# Side-chain chemistry of a nanobody against a Pseudomonas phage tail fiber protein

A surface built mostly from loops offers a binder exposed backbone groups and small side chains, whose hydrogen bonds must be won in competition with water. The site studied here, on a tail fiber protein from a Pseudomonas phage, posed this problem: it was rich in alanine and threonine, with few large hydrophobic residues.

Target sequence, possibly one domain of the protein: MSKLTNYAETALTNHILGKAAYTMPTTVYLALFTADPTDNGTLTAEVPASRGYARQAITSTMSTSSGGSTSQNAADINFGPCVTTSWGTVTHIGIVDSATIGAGNLLFYGPVTASKAVAVGDSLRFAPNNLTVSID

Starting nanobody (VHH) sequence: EVQLVESGGGLVQAGGSLRLSCAASGFTFSIEDMTWYRQAPGKEREWVAAIDSDGRTAYADSVKGRFTISRDNSKNTVYLQMNSLKPEDTAVYYCNVDEELESGYFATYWGQGTQVTVSS

A model of the two together, with the target as the first chain:
């Protein structure tokens, strides 16, 4: 996952060029999407909150990037189980700066390696090193 | 304008009961899934119970057998009956709806929450 949203690109560009400081989020969260959120950071395709879905905090799980390298999850990231109604097919993921579904700024986004239909009773797991984050 | 207003929270002793209500407006209540979440101090908001438009229910393992979610479509209200309360159930309880904008796309709404405190 290496795409930044317009929000994140603007914030980082201004920070690097000395125009405005970007404040580091205390905690960031992995979110699941059934369609491409795009660089506009659209949240309406996120899995609905009512179906056993919650964003998962990843700040303590992700490795520190050094030397321009990637960051990966060092532990499981677990979603679910799905309840009441299917989540649909998860095609994209993103990193958001709020735990509250429907709120926050999308920072990173990208397609999953293989889309996953999540039916009632299913869970979705990112095993260690399955979530990779980089800026290229 | 979607509005969700929770009520019925309060202080109760362990083993006691409370009934939460969530009054909903600004969307077609009868076709949407309704959900209760809770957030304890220092913890992430967690899913508690859900009820779909057909009345099918699901519960988190931690509350199964103690909590009952129900809905009254004539009053646009969802309820959470909480029995055999434990200190671990202390949290702010939030009502939630995901309004379907089109197939596979949702807008997510939350109420402001109601505090539940269970004393040991």
């Amino acid at each position: 996952m290496s795409k930044l949203t317009n929000y994140a690109e603007t914030a980082l560009t201004n920070h690097i060029l000395g125009k405005a400081a970007y404040t580091m989020p205390t905690t960031v969260y992995l979110a699941l999407f059934t369609a491409d959120p795009t660089d506009n950071g659209t949240l309406t395709a996120e899995v609905p909150a009512s179906r056993g879905y919650a964003r998962q905090a990843i700040t303590s799980t992700m490795s520190t990037s050094s030397g321009g390298s990637t960051s990966q999850n060092a532990a499981d990231i677990n979603f679910g189980p799905c309840v009441t109604t299917s989540w649909g097919t998860v095609t994209h993921i993103g990193i958001v700066d709020s735990a509250t579904i429907g709120a926050g700024n999308l920072l990173f986004y990208g397609p999953v390696t293989a889309s996953k239909a999540v039916a009632v009773g299913d869970s979705l797991r990112f095993a260690p090193n399955n979530l990779t984050v980089s800026i290229d | 304008e979607v509005q969700l207003v929770e009520s019925g929270g309060g202080l109760v002793q362990a083993g006691g009961s409370l009934r939460l209500s969530c009054a909903a407006s600004g969307f077609t209540f009868s076709i949407e899934d309704m959900t209760w979440y809770r957030q304890a101090p220092g913890k992430e908001r967690e899913w508690v119970a859900a009820i779909d438009s057909d009345g099918r229910t699901a519960y988190a393992d931690s509350v199964k057998g103690r909590f009952t979610i129900s809905r009254d479509n004539s009053k646009n209200t969802v309820y959470l009956q909480m029995n055999s309360l434990k200190p671990e159930d202390t949290a702010v309880y939030y009502c939630n709806v995901d309004e379907e904008l089109e197939s596979g796309y949702f807008a997510t709404y939350w109420g402001q929450g109601t505090q539940v405190t269970v004393s040991s």

All structures and effects were computed from predicted complexes, and none was measured. Each variant was built from and compared with the incumbent, the best design up to that point. Residues are numbered sequentially along each chain rather than by an antibody scheme, and all mutations were in the binder.

## 1. Y105E

Binder Y105, in CDR3, rested against target A35, T44 and A45. Replacing it with glutamate was predicted to be deleterious, and the starting design was retained. The variant could not be placed reliably on the target. A shorter, negatively charged side chain probably suited this patch poorly.

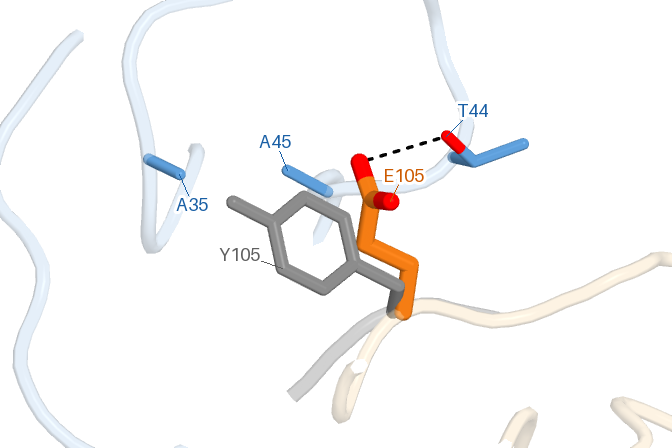
Y105E beside target A35, T44 and A45, with the old side chain in gray, the new one in orange and target residues in blue. In every panel, a dashed line is a polar contact in that particular model; the text follows the consensus of the predictions, so the two can differ.

## 2. E102P

Binder E102, also in CDR3, had no persistent contact with the target. The proline variant scored below the incumbent, and its binding mode was uncertain. Contacts did not explain the loss, although proline restricts the backbone and may have disturbed the loop.

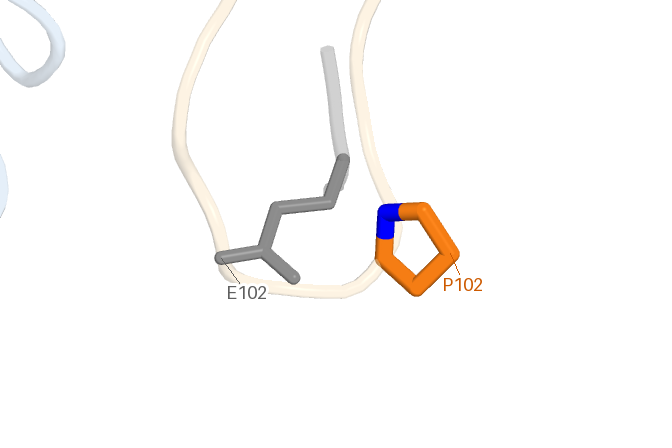
E102P, with no target residue near enough to be drawn.

## 3. T35Y

In CDR1, binder T35 lay against target S50 and hydrogen-bonded to its backbone. Tyrosine here was predicted to weaken binding. No dependable arrangement of the complex emerged, possibly because the ring was too large for the space that threonine had occupied.

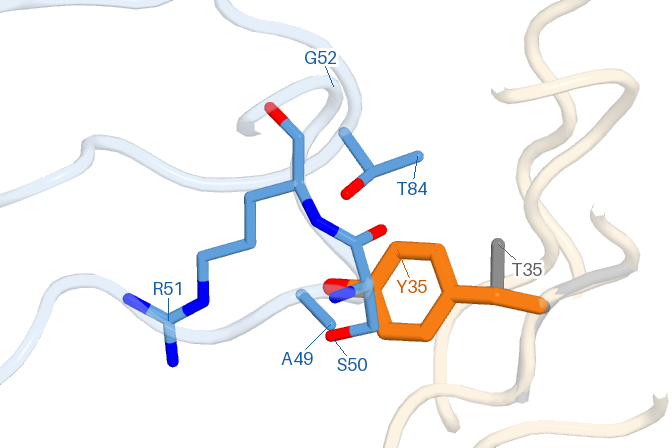
T35Y, overlaid on the earlier design's pose, with target A49, S50, R51, G52 and T84.

## 4. Y105R

Binder Y105, the tyrosine against target A35, T44 and A45, was next changed to arginine. The mutation was predicted to be beneficial, and this variant became the incumbent.

R105 gave up A35 but stayed against T44 and A45, and it added a hydrogen bond to T44. Arginine combines a long aliphatic stem with a hydrogen-bond-donating tip, which plausibly served both roles. Target D36 lay nearby and might also have favored a positive charge over glutamate, though no salt bridge was modelled.

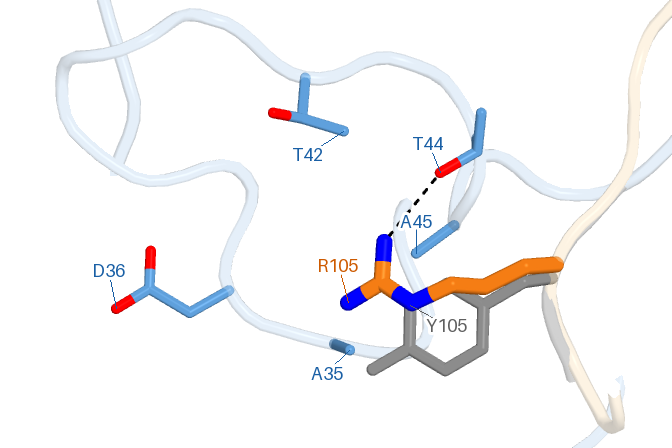
Y105R with target A35, D36, T42, T44 and A45.

## 5. L101G

Binder L101, in CDR3, only grazed target T44. With glycine in its place, the variant scored far below the incumbent and had no well-defined position on the target. So light a contact could hardly account for this. Leucine may instead have supported the shape of CDR3, which glycine would leave more flexible.

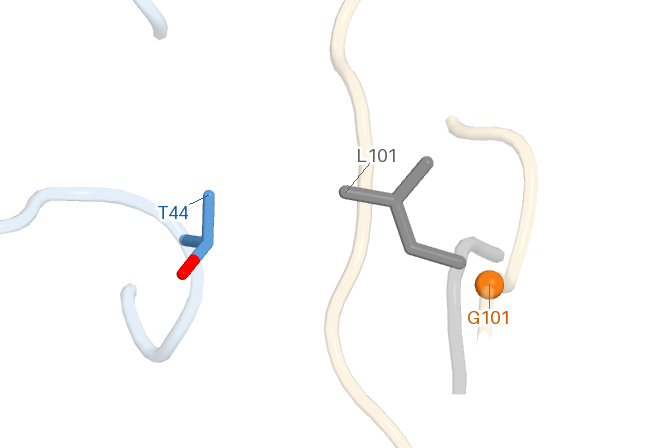
L101G beside target T44.

## 6. D98H, R105E and T108F

Three CDR3 positions changed together. Binder D98 had contacted target P48 and A49, with hydrogen bonds to the A49 and S50 backbone and the S50 side chain. Binder R105 had engaged target T44 and A45, and binder T108 had lain against target I101 and G102.

The combination was predicted to be strongly deleterious, and the complex could not be modelled with confidence. Glutamate at 105 was a reasonable suspect after variant 1, but the three effects could not be separated.

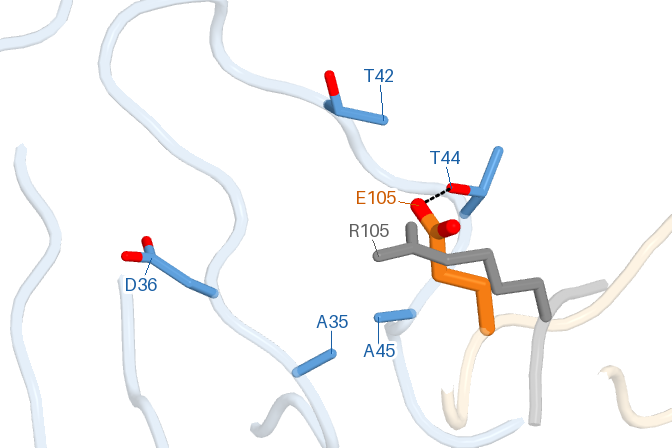
The R105E mutation with target A35, D36, T42, T44 and A45.

## 7. F106G

Binder F106, in CDR3, formed a backbone-to-backbone hydrogen bond with target T44 and leaned on target P48. Mutation to glycine was predicted to weaken binding greatly, and no reliable placement was found. Glycine can still make backbone bonds, so the likely costs were the loss of the ring against proline and a looser main chain.

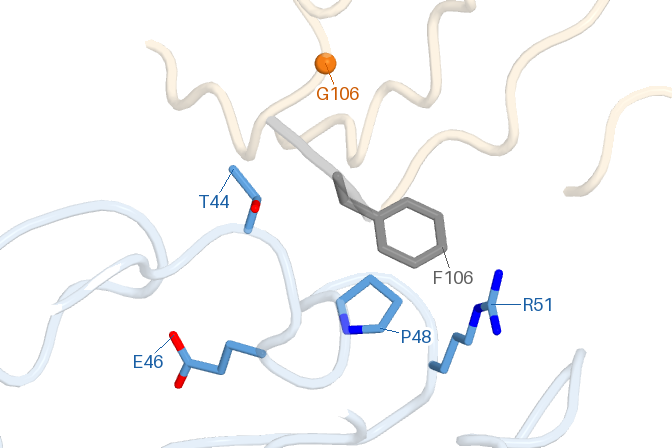
F106G, overlaid on the earlier design's pose, with target T44, E46, P48 and R51.

## 8. N96S

At the base of CDR3, binder N96 made marginal contact with target A49 and S50. Serine was predicted to be neutral, so the incumbent kept its asparagine. S96 still brushed A49, and exchanging one small polar residue for another at this lightly engaged position apparently mattered little.

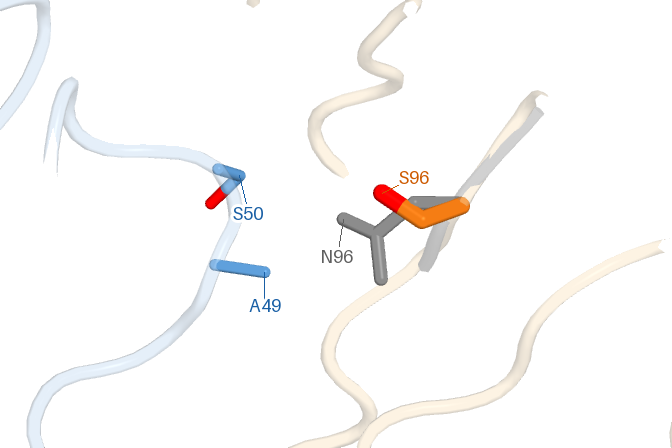
N96S with target A49 and S50.

## 9. V97W, D98H and T108N

Within CDR3, binder V97 had no consistent target contact, D98 was bonded to target A49 and S50 beside P48, and T108 rested on target I101 and G102. The triple variant scored far above the incumbent and replaced it.

H98 kept the P48 contact and the hydrogen bonds to the A49 backbone and S50 side chain. N108 remained against I101 and gained a hydrogen bond to the A49 backbone, while W97 made no lasting contact. The framework contacts also shifted: binder Y37 reached target I101, and binder E44 stopped lying against target Y29, instead meeting Q56 and bonding to the A57 backbone. The nanobody may have settled into a better fit, but this comparison could not credit any single mutation.

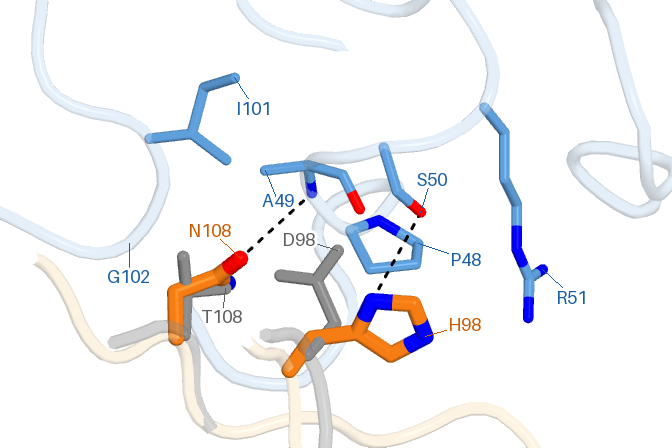
D98H and T108N with target P48, A49, S50, R51, I101 and G102.

## 10. D54V, W97V and A107S

None of binder D54 in CDR2 or W97 and A107 in CDR3 was regularly in touch with the target. Changing all three was predicted to be deleterious. The replacements made no regular contacts either, which left the result unexplained at the interface. An effect on the binder's own conformation was possible, but it could not be assigned specifically to the loss of W97.

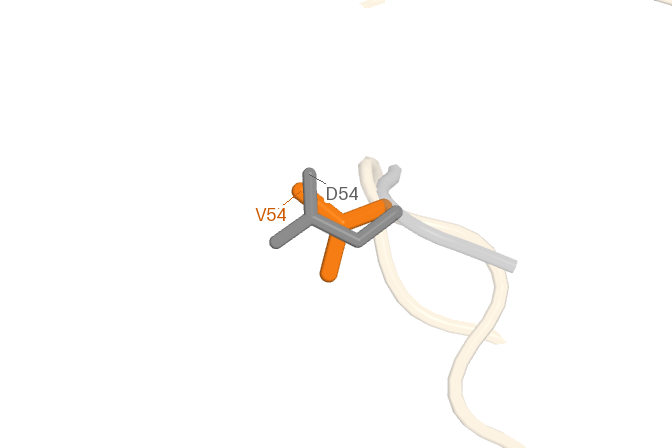
The D54V mutation, with no target residue close enough to be shown.

## 11. A58W

Binder A58, in CDR2, only just reached target V83 and T84. Tryptophan was predicted to strengthen binding, and the variant became the new incumbent. W58 made substantial contact with both residues. Its broad indole ring probably covered nonpolar surface on the valine and threonine that the alanine methyl had left exposed.

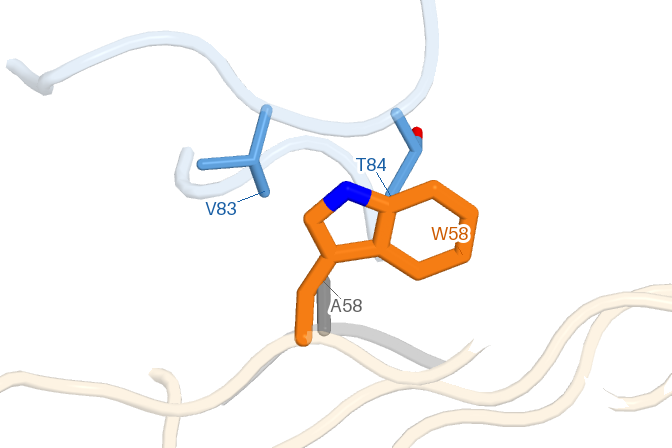
A58W with target V83 and T84.

## 12. H98E

Binder H98 sat against target P48 and hydrogen-bonded to the A49 backbone and the S50 side chain. The glutamate variant scored below the incumbent.

E98 preserved these interactions and added contact with S50, a bond to its backbone and a salt bridge with target R51. However, binder N108 lost its hydrogen bond to the A49 backbone. That loss, or the cost of stripping water from a carboxylate, may have outweighed the additions.

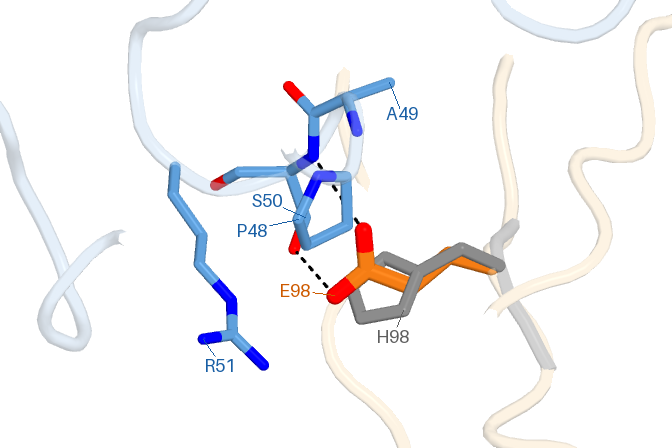
H98E with target P48, A49, S50 and R51.

## 13. N108T

Binder N108 bonded to the backbone of target A49 and contacted target I101. Restoring the original threonine was predicted to weaken binding. T108 kept the I101 contact but lacked the hydrogen bond, presumably because its hydroxyl could not reach as far as the asparagine amide. This single reversion supported a contribution from N108 to the gain in variant 9.

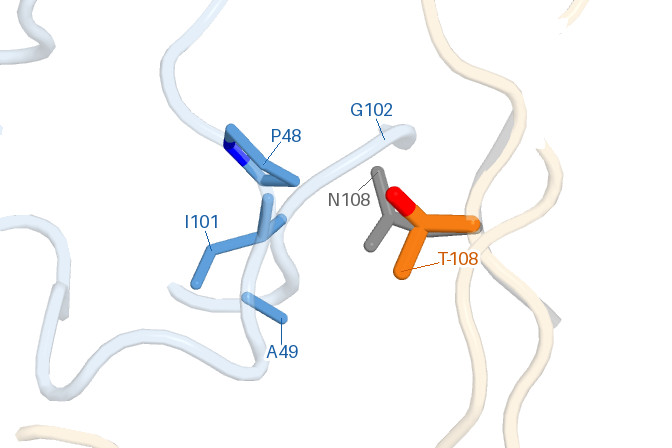
N108T with target P48, A49, I101 and G102.

## 14. G104F

Binder G104, in CDR3, skimmed target T34, T44 and A45. Phenylalanine at this position was predicted to be deleterious. Despite its size, F104 touched the same residues only lightly, and the neighboring binder R105 lost its hydrogen bond to T44. The loop may have needed the conformational freedom of glycine to position that arginine.

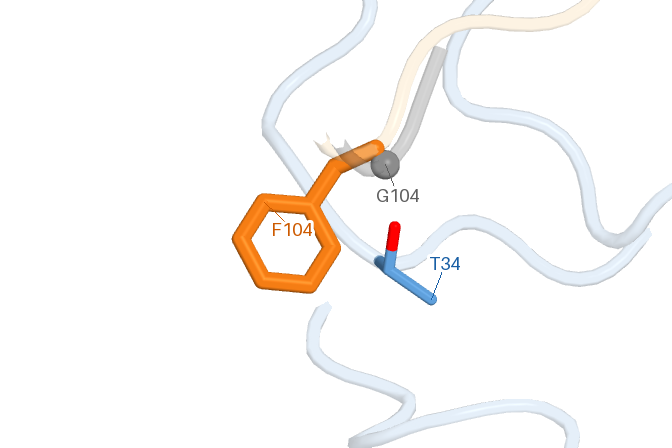
G104F beside target T34.

## 15. N108W

Binder N108, which linked the target A49 backbone and I101, was changed to tryptophan. The variant scored far below the incumbent.

W108 spread across target L43, T44, E46, P48, A49, I101 and G102, and binder E44 regained contact with target Y29, but the bond from position 108 to the A49 backbone was gone. Like threonine, tryptophan lacked this polar link, and its bulk may also have shifted the nanobody. Wider contact did not compensate.

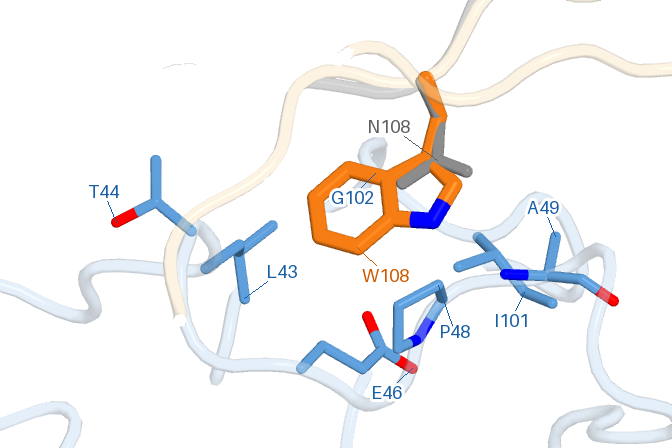
N108W with target L43, T44, E46, P48, A49, I101 and G102.

## 16. H98D, E102K and N108T

Binder H98 and N108 both bonded to the target A49 backbone, with H98 also engaging P48 and S50, and N108 engaging I101. Binder E102 had no stable contact. Together, the mutations were predicted to weaken binding severely, leaving the binding mode unresolved. N108T had been unfavorable alone, but the shares of the aspartate and of the charge reversal at 102 were unknown.

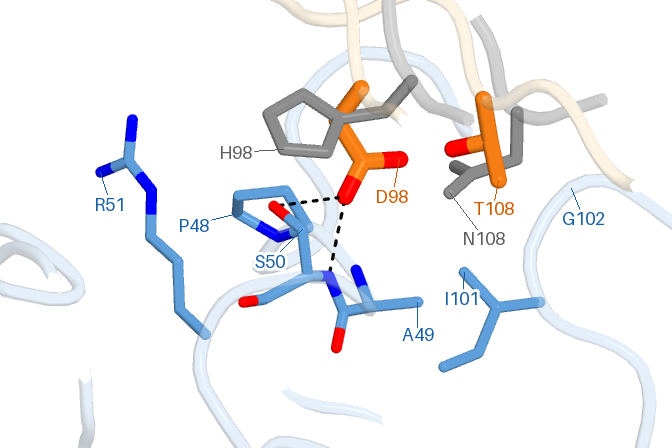
H98D and N108T with target P48, A49, S50, R51, I101 and G102.

## 17. G104P

Binder G104, lightly touching target T34, T44 and A45, was replaced with proline. This variant scored below the incumbent. P104 added only a glancing contact with target A35, which did not explain the decline. As with phenylalanine, the loop probably favored a backbone geometry more accessible to glycine.

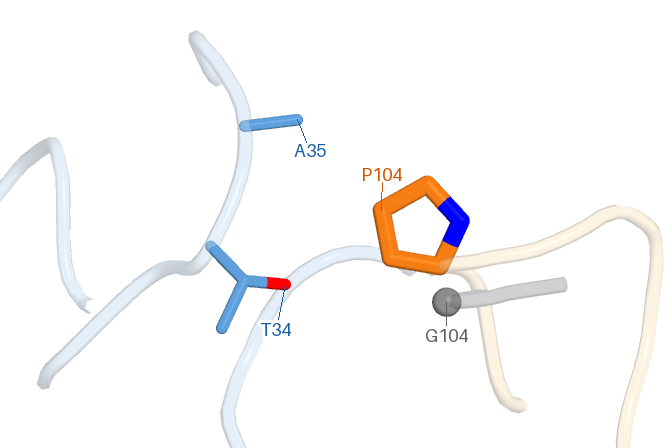
G104P with target T34 and A35.

## The resulting design

The best design was variant 11, carrying A58W, V97W, D98H, Y105R and T108N. It scored far above the starting nanobody, and its interface was predicted with confidence.

Final sequence: EVQLVESGGGLVQAGGSLRLSCAASGFTFSIEDMTWYRQAPGKEREWVAAIDSDGRTWYADSVKGRFTISRDNSKNTVYLQMNSLKPEDTAVYYCNWHEELESGRFANYWGQGTQVTVSS

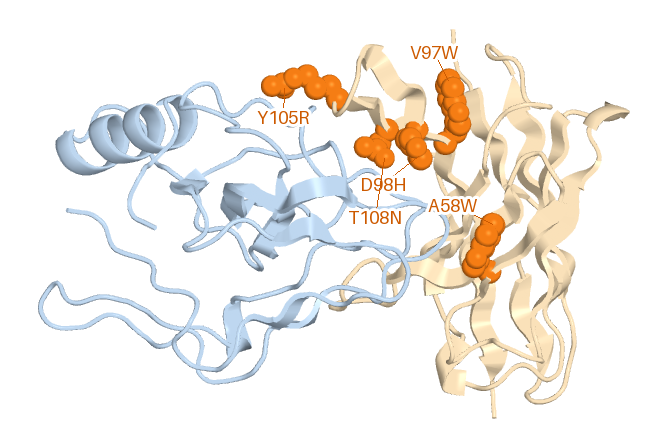
The final complex, with the target in pale blue, the binder in pale orange and side chains that differ from the start as orange spheres.

## What the predictions favored at this site

The modelled interface centered on target P48, A49 and S50. There the predictions favored polar side chains of suitable reach: histidine at binder 98 and asparagine at 108, both bonded to the A49 backbone, with threonine retained at 35 against S50. Target T44 was best served by arginine at binder 105 and the backbone of F106, whose ring covered P48. Aromatic bulk was rewarded at binder 58, over target V83 and T84.

The binder framework supplied much of the remainder, although it was never varied. Y37 and W110 contacted target A49 and I101 and bonded to the target backbone, W47 covered G52 and V83, E44 met Q56 and A57, and R45 engaged A99 and T100.

The predictions argued against glutamate at binder 98 or 105, tyrosine at 35, and threonine or tryptophan at 108. They also favored preserving the residues likely to shape CDR3, with L101, G104 and F106 kept and no proline at 102. Added surface contact or a new salt bridge was not favored when it came at the expense of the hydrogen bond from binder N108 to the target A49 backbone.